Designing a minibinder against an actinomycete antibiotic biosynthesis monooxygenase

An aspartate was the only charged residue at this site on the antibiotic biosynthesis monooxygenase from Actinomycetes. Around it lay leucine-rich helices, a loop with two adjacent prolines, and a strand. All structures here were predicted, and every effect on binding was a computational judgement of the modelled interface, not a measurement.

Target: MTEVSTVAVIIAKPGSSAEVERALRDLVEASHAEPGCLHYSLHRGLPDPNLFFTVEKWGSQGDLDAHLGSSHVAAALTAAGTLLAAPPNIMPAEPLTVGDPDKGVF

Starting binder: SDDEALKILEERYKEVEEAEELGDDEEANQLLQGAAARLIYFFNRELRESPEFRQLWRDFFQAKDVEGQIKELKKMLDALRKSVEAQQ

A model of the two together, with the target as the first chain:
């Protein structure tokens, strides 16, 4: 089983950032309950408060597929899909281990 | 591959149609959004870089109901099939 990392960049339309953040917070909380979720954190851009990104790690491609088909992902798309300035920029990746495990592994 | 990802999406789309035919609107919507989530994941570059796909994305979320979103997802899948076939 190969772990999968993902970074997703989400940009809210002007005026929608609070609603988008709420939807993303709900998504993160529900995603933490998935047994395949190894990490899922949410970040807000400092230079642009309409910009958010997630950093994610999944136990396998199958675990990520289960996440994509989950009710909480569906709810997030339903709540926030019209509020985004553009489709999310999603960057799947392989986690690389380097350095101090307390700082370089998540 | 793009062809494998598109086949997965086509299978998910058939499941959406089946749920709609059975009148299970909640199931149809969940399957529909799950197909959309997979499309965003597998074809993220196309969605972000093509004005055609960006418009289809907007049309999908602006549809009034599940039936309308299903029709828009079909349009996105048809456009992706044409794009994948053009690359082969």
């Amino acid at each position: 089983m190969t772990e999968v990392s993902t970074v997703a960049v989400i940009i809210a339309k002007p005026g929608s950032s609070a609603e988008v953040e709420r939807a993303l917070r709900d998504l993160v909380e529900a995603s933490h309950a998935e047994p395949g979720c190894l990490h899922y954190s949410l970040h807000r851009g400092l230079p642009d408060p309409n910009l958010f990104f997630t950093v994610e790690k999944w136990g396998s491609q199958g675990d990520l597929d289960a996440h994509l088909g989950s009710s909480h992902v569906a709810a997030a798309l339903t709540a926030a899909g019209t509020l985004l300035a553009a489709p999310p920029n999603i960057m799947p990746a392989e986690p690389l281990t380097v350095g101090d495990p307390d700082k370089g592994v998540f | 591959s793009d062809d494998e990802a598109l086949k997965i999406l086509e299978e998910r789309y058939k499941e959406v149609e089946e749920a709609e035919e059975l009148g299970d609107d909640e199931e149809a919507n969940q399957l529909l959004q799950g197909a959309a989530a997979r499309l965003i994941y597998f074809f993220n570059r196309e969605l972000r870089e093509s004005p055609e796909f960006r418009q289809l994305w907007r049309d999908f979320f602006q549809a009034k109901d599940v039936e309308g979103q299903i029709k828009e997802l079909k349009k996105m899948l048809d456009a992706l099939r044409k794009s994948v076939e053009a690359q082969q």

The binder's second helix crossed the site, with R38 forming a salt bridge to target D65 and Y41 resting on target L64, L68, I90 and P92. Binder N44, in the following loop, hydrogen-bonded to the target backbone at P88 and I90. Each trial altered the baseline, the best design so far, which began as this binder.

Trial 1 made Q33N, A36W and R38Y in the second helix, and computed binding went down sharply. No reliable pose emerged. Tyrosine could not replace the charge pairing with target D65, and tryptophan may have crowded target L77, which alanine had only grazed.

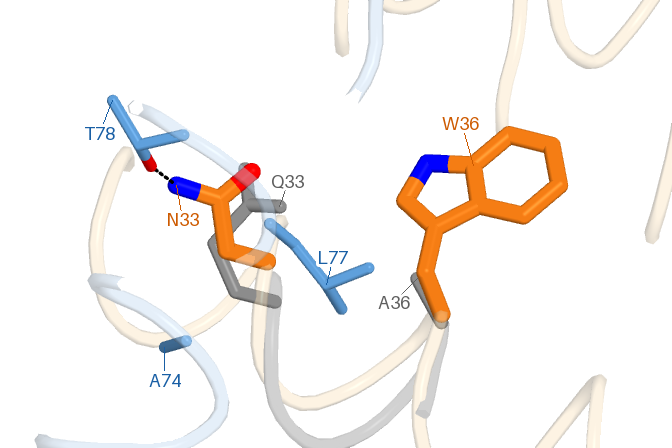
Q33N and A36W near target A74, L77 and T78, with old side chains gray, new ones orange and target residues blue. Dashes in these pictures mark polar contacts in a single prediction; only those that persist from model to model count as bonds in the text.

Trial 2, with R38L, Y41M, N44Y and R48M, was predicted to be strongly deleterious. The model could not place this binder with confidence. The salt-bridging arginine, the central aromatic ring and the backbone-binding amide had all gone together, so none could be blamed alone.

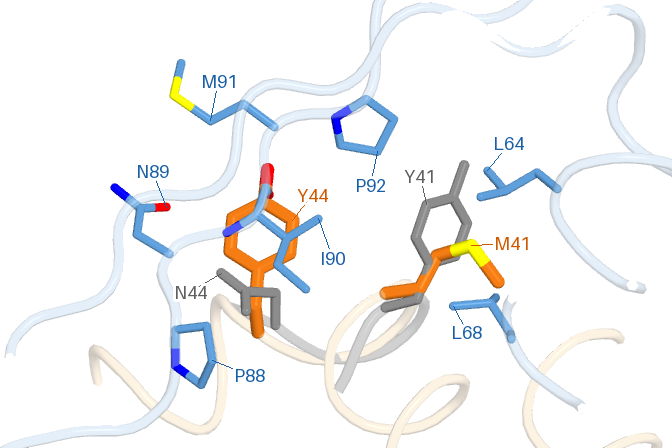
Y41M and N44Y, overlaid on the baseline pose, beside target L64, L68 and P88 to P92.

Trial 3 combined G34I, R38L and L47M, and was far less likely to bind, by the model. Binder I34 pressed against target G69, while A37 lost target L68. M47 still covered target P87, and L38 kept target L68 but offered D65 nothing. The missing salt bridge was a plausible cause.

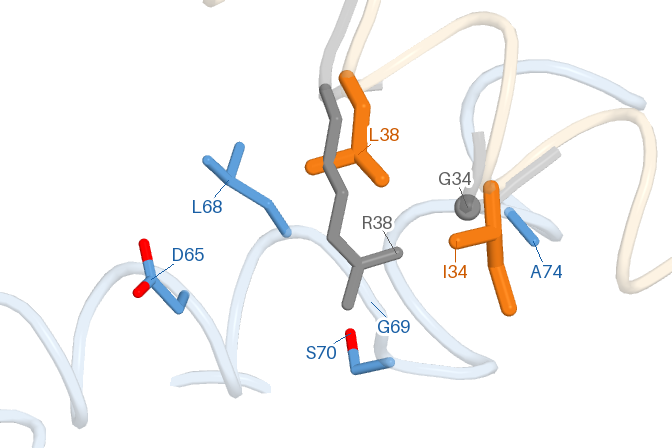
R38L and G34I beside target D65, L68 and G69.

In trial 4, I40F, Y41V and L47K brought computed binding down steeply. The pose was uncertain. Valine was probably too short to span the target's helix and strand as Y41 had, and lysine put a charge where leucine had covered the nonpolar target P87.

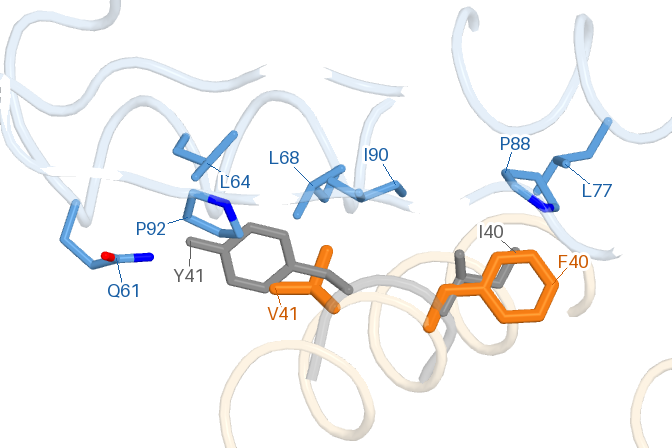
Y41V and I40F among target L64, L68, P88, I90 and P92.

Trial 5 introduced Q33S, G34A, N44Y and R48K, a set predicted to be highly deleterious. No dependable complex formed. Serine had less reach toward target A74, and tyrosine lacked the compact amide with which binder N44 had bonded to the target backbone.

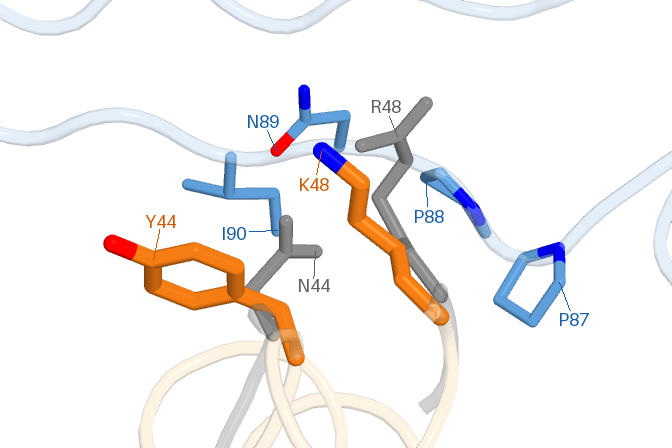
N44Y and R48K along target P87 to I90.

Trial 6 made Q30T, F42Y, W57F and V84I, and computed binding went up. Binder F42 had made no lasting contact, but Y42 hydrogen-bonded to target Q61 and leaned on L68. In the fourth helix, the smaller ring of F57 traded target L84 for P88 while keeping P87. Binder R48 gained a hydrogen bond to target N89, T30 only brushed the target, and I84 stayed clear. The new hydroxyl and the ring's fit on the prolines were both plausible contributors. All four substitutions entered the baseline.

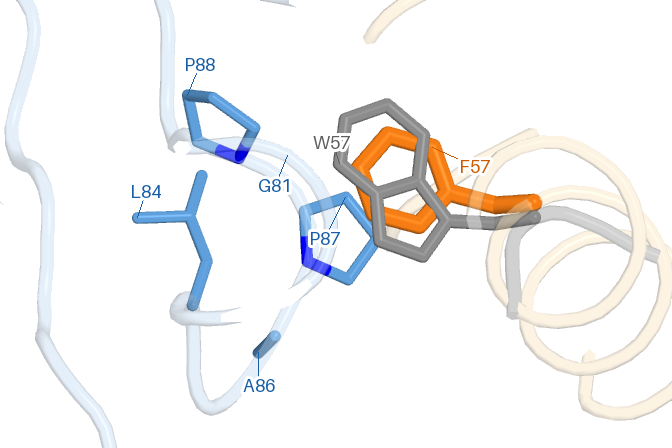
W57F beside target L84, P87 and P88.

With R38F, N44F, R48L and F61Y, trial 7 was much less likely to bind, by the model. Binder F44 lay on target I90 and P92, and Y61 lost target L77. The salt bridge to target D65 and the hydrogen bonds to P88, N89 and I90 disappeared, and nonpolar contact apparently could not compensate.

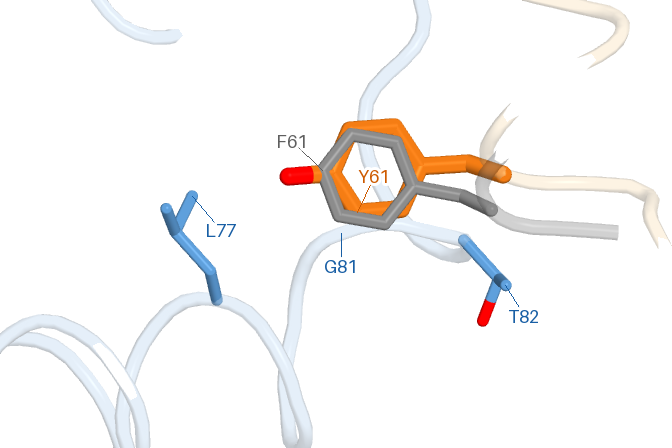
F61Y beside target L77, G81 and T82.

For trial 8, N29Q, I40F, Y42V and R48L were predicted to be very deleterious. Binder F40 added contact with target P87, but V42 no longer reached the target, L48 could not hydrogen-bond to target N89, and Q29 made no regular contact. Those losses may have outweighed new hydrogen bonds to target T78 and Q61.

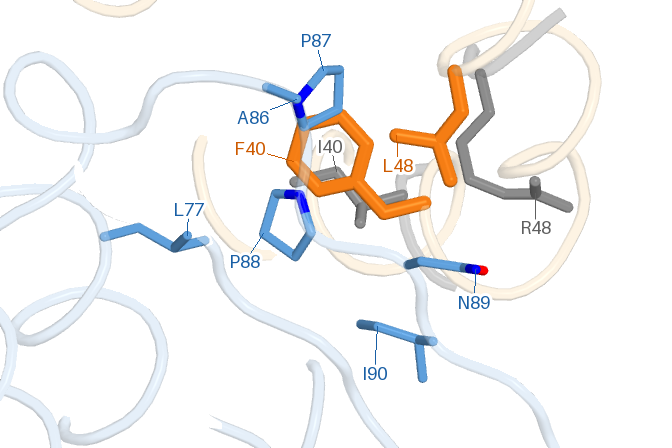
I40F and R48L near target P87 to I90.

Trial 9 tested Q33S, A37S and F57K, and computed binding fell a long way. The binder had no settled placement. Polar side chains replaced nonpolar ones against target L68 and the P87–P88 pair, surfaces that offered a hydroxyl or a charge little in return.

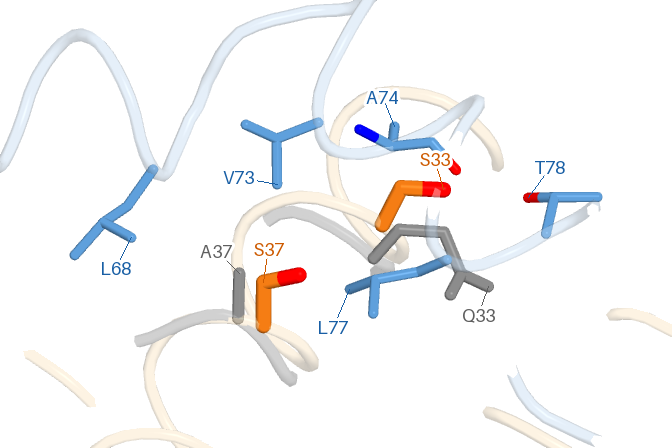
Q33S and A37S, overlaid on the baseline pose, near target L68, A74 and L77.

Trial 10, carrying A37G, R38Q, L47K and R48L, came out far less likely to bind, by the model. Its pose was unreliable. Glutamine lacked the charge to pair with target D65, while glycine removed a methyl from against target L68 and may have loosened the binder's helix.

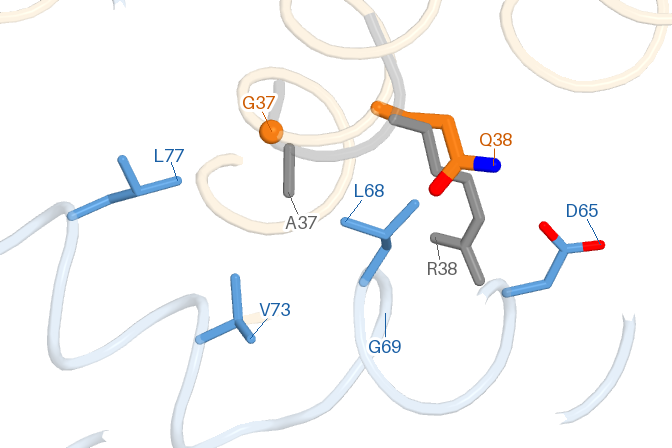
R38Q and A37G near target D65, L68 and V73.

In trial 11, Q33M, A37Q, R48Q and Q62V were predicted to be deleterious. Binder M33 and Q37 both reached target L77, and Q48 hydrogen-bonded to the target backbone at P87 and P88. V62 still grazed target T82, which binder F61 lost. The contacts did not clearly explain the decline, though burying the polar Q37 among target L68, V73 and L77 may have been costly.

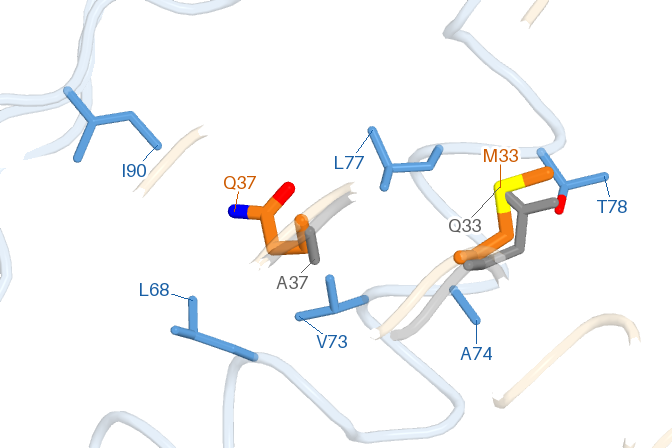
A37Q and Q33M among target L68, V73, A74 and L77.

Trial 12 made I8R, N44Q, R48P and F57W, and computed binding went down. Binder Q44 hydrogen-bonded to target N89 and I90, W57 stayed on the prolines, and R8 was away from the interface. P48 left the target, however, and binder I40, L47 and R54 lost contacts with target P87 or P88. Proline may have distorted the third helix.

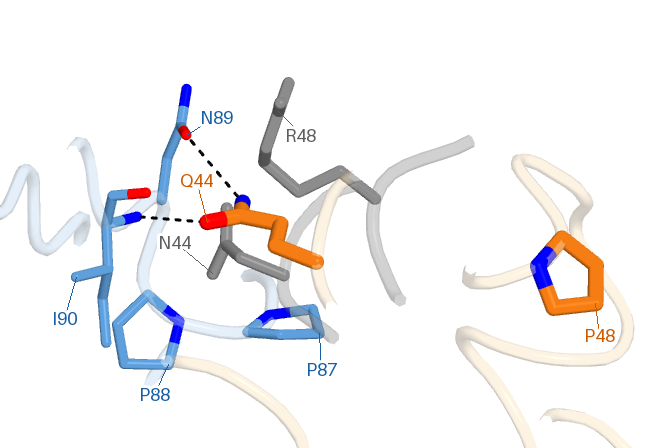
N44Q and R48P along target P87 to I90.

Trial 13 combined N29M, Y42L, N44V and F61L, leaving the design much less likely to bind, by the model. No trustworthy pose was found. The side chains of L42 and V44 could not reproduce the hydrogen bonds to target Q61 and the P88–I90 backbone, which probably mattered.

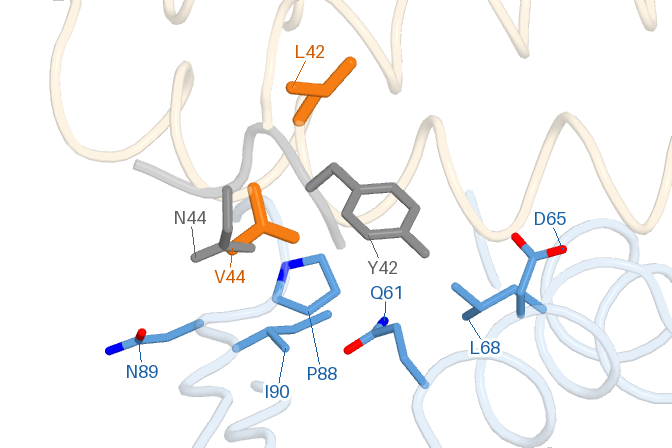
N44V and Y42L, overlaid on the baseline pose, near target Q61, L68 and P88 to I90.

In trial 14, L31K, I40F and R48Q were predicted to be beneficial. Binder F40 covered target P87 as well as P88 and I90, Q48 rested on target N89 without arginine's hydrogen bond, and K31 stayed off the target. Binder N44 gave up target P88 and now hydrogen-bonded to N89 and the I90 backbone, while N29 gained a hydrogen bond to target T78. Broader aromatic cover of the prolines may have helped, although I40F had also appeared in poorer designs, so its effect could not be separated from its companions'. All three joined the baseline.

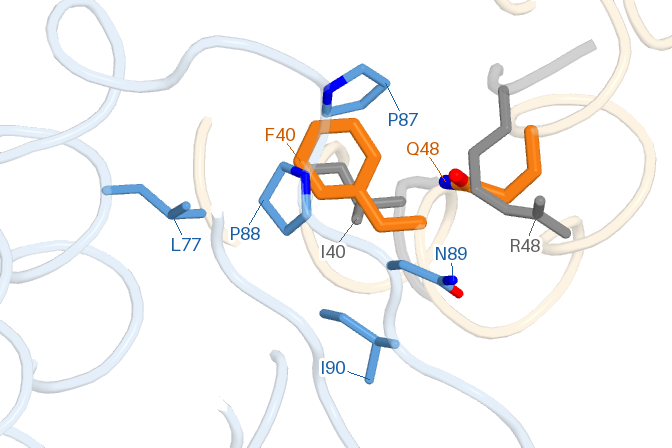
I40F and R48Q beside target P87 to I90.

Trial 15, with E21K, N44Q and F61V, was predicted to be roughly neutral. Binder Q44 kept the hydrogen bond to target N89 but not to the I90 backbone, while Q48 gained backbone bonds at target P87 and P88. V61 exchanged target L77 for T82, and K21 made no contact. Gains and losses seemed to cancel, and the baseline stayed.

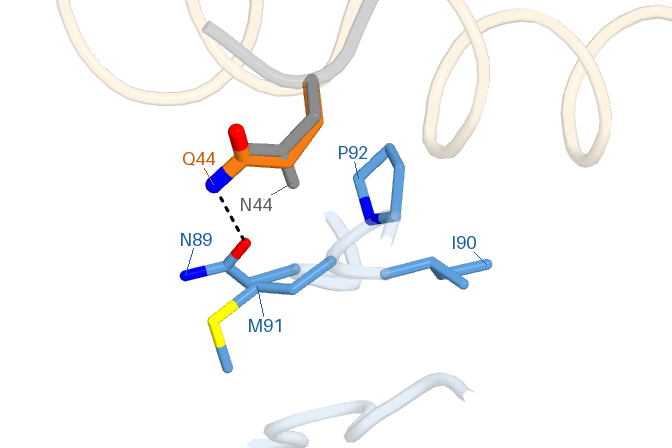
N44Q beside target N89 to P92.

Trial 16 made Q33D, F40T and Q48P, and computed binding dropped heavily. Binder D33 gained a hydrogen bond to target T78 but set a charge against nonpolar A74 and L77. T40 uncovered target P87, and although P48 still touched target N89, binder N44 lost its hydrogen bonds to the strand. Any of these could have contributed.

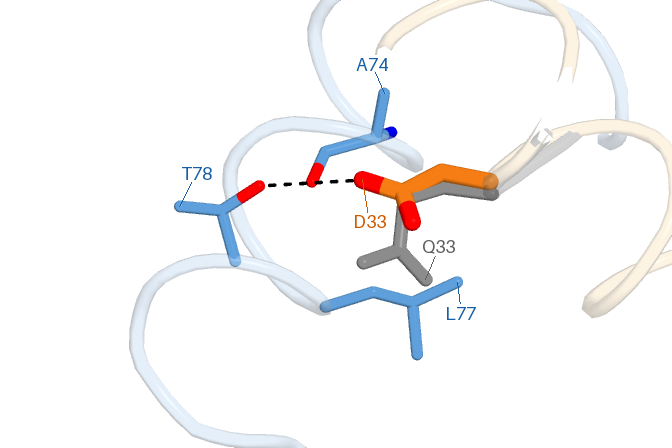
Q33D near target A74, L77 and T78.

The best design came from trial 14 and carried Q30T, L31K, I40F, F42Y, R48Q, W57F and V84I. It was far more likely to bind than the start, by the model, and its interface was confidently predicted.

Final binder: SDDEALKILEERYKEVEEAEELGDDEEANTKLQGAAARLFYYFNRELQESPEFRQLFRDFFQAKDVEGQIKELKKMLDALRKSIEAQQ

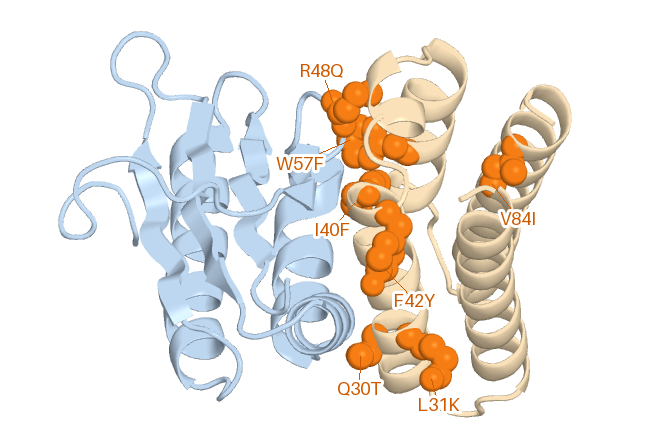
The final complex, with the target pale blue, the binder pale orange and side chains changed from the start as orange spheres.

Since substitutions always came in groups, the preferences at single positions remained inferences. The predictions favored a nonpolar core: binder Y41 across target L64, L68, I90 and P92, a small alanine at 37 against target L68, and phenylalanines at 40 and 57 over the target's proline loop. Around it they favored arginine at 38 for target D65, tyrosine at 42 to hydrogen-bond with target Q61 or, as in the final design, D65, and an amide at 44 for the target strand. They disfavored designs that removed R38, put aliphatic residues at 41 or 42, lost the amide at 44, placed proline at 48, or set lysine against the target's prolines.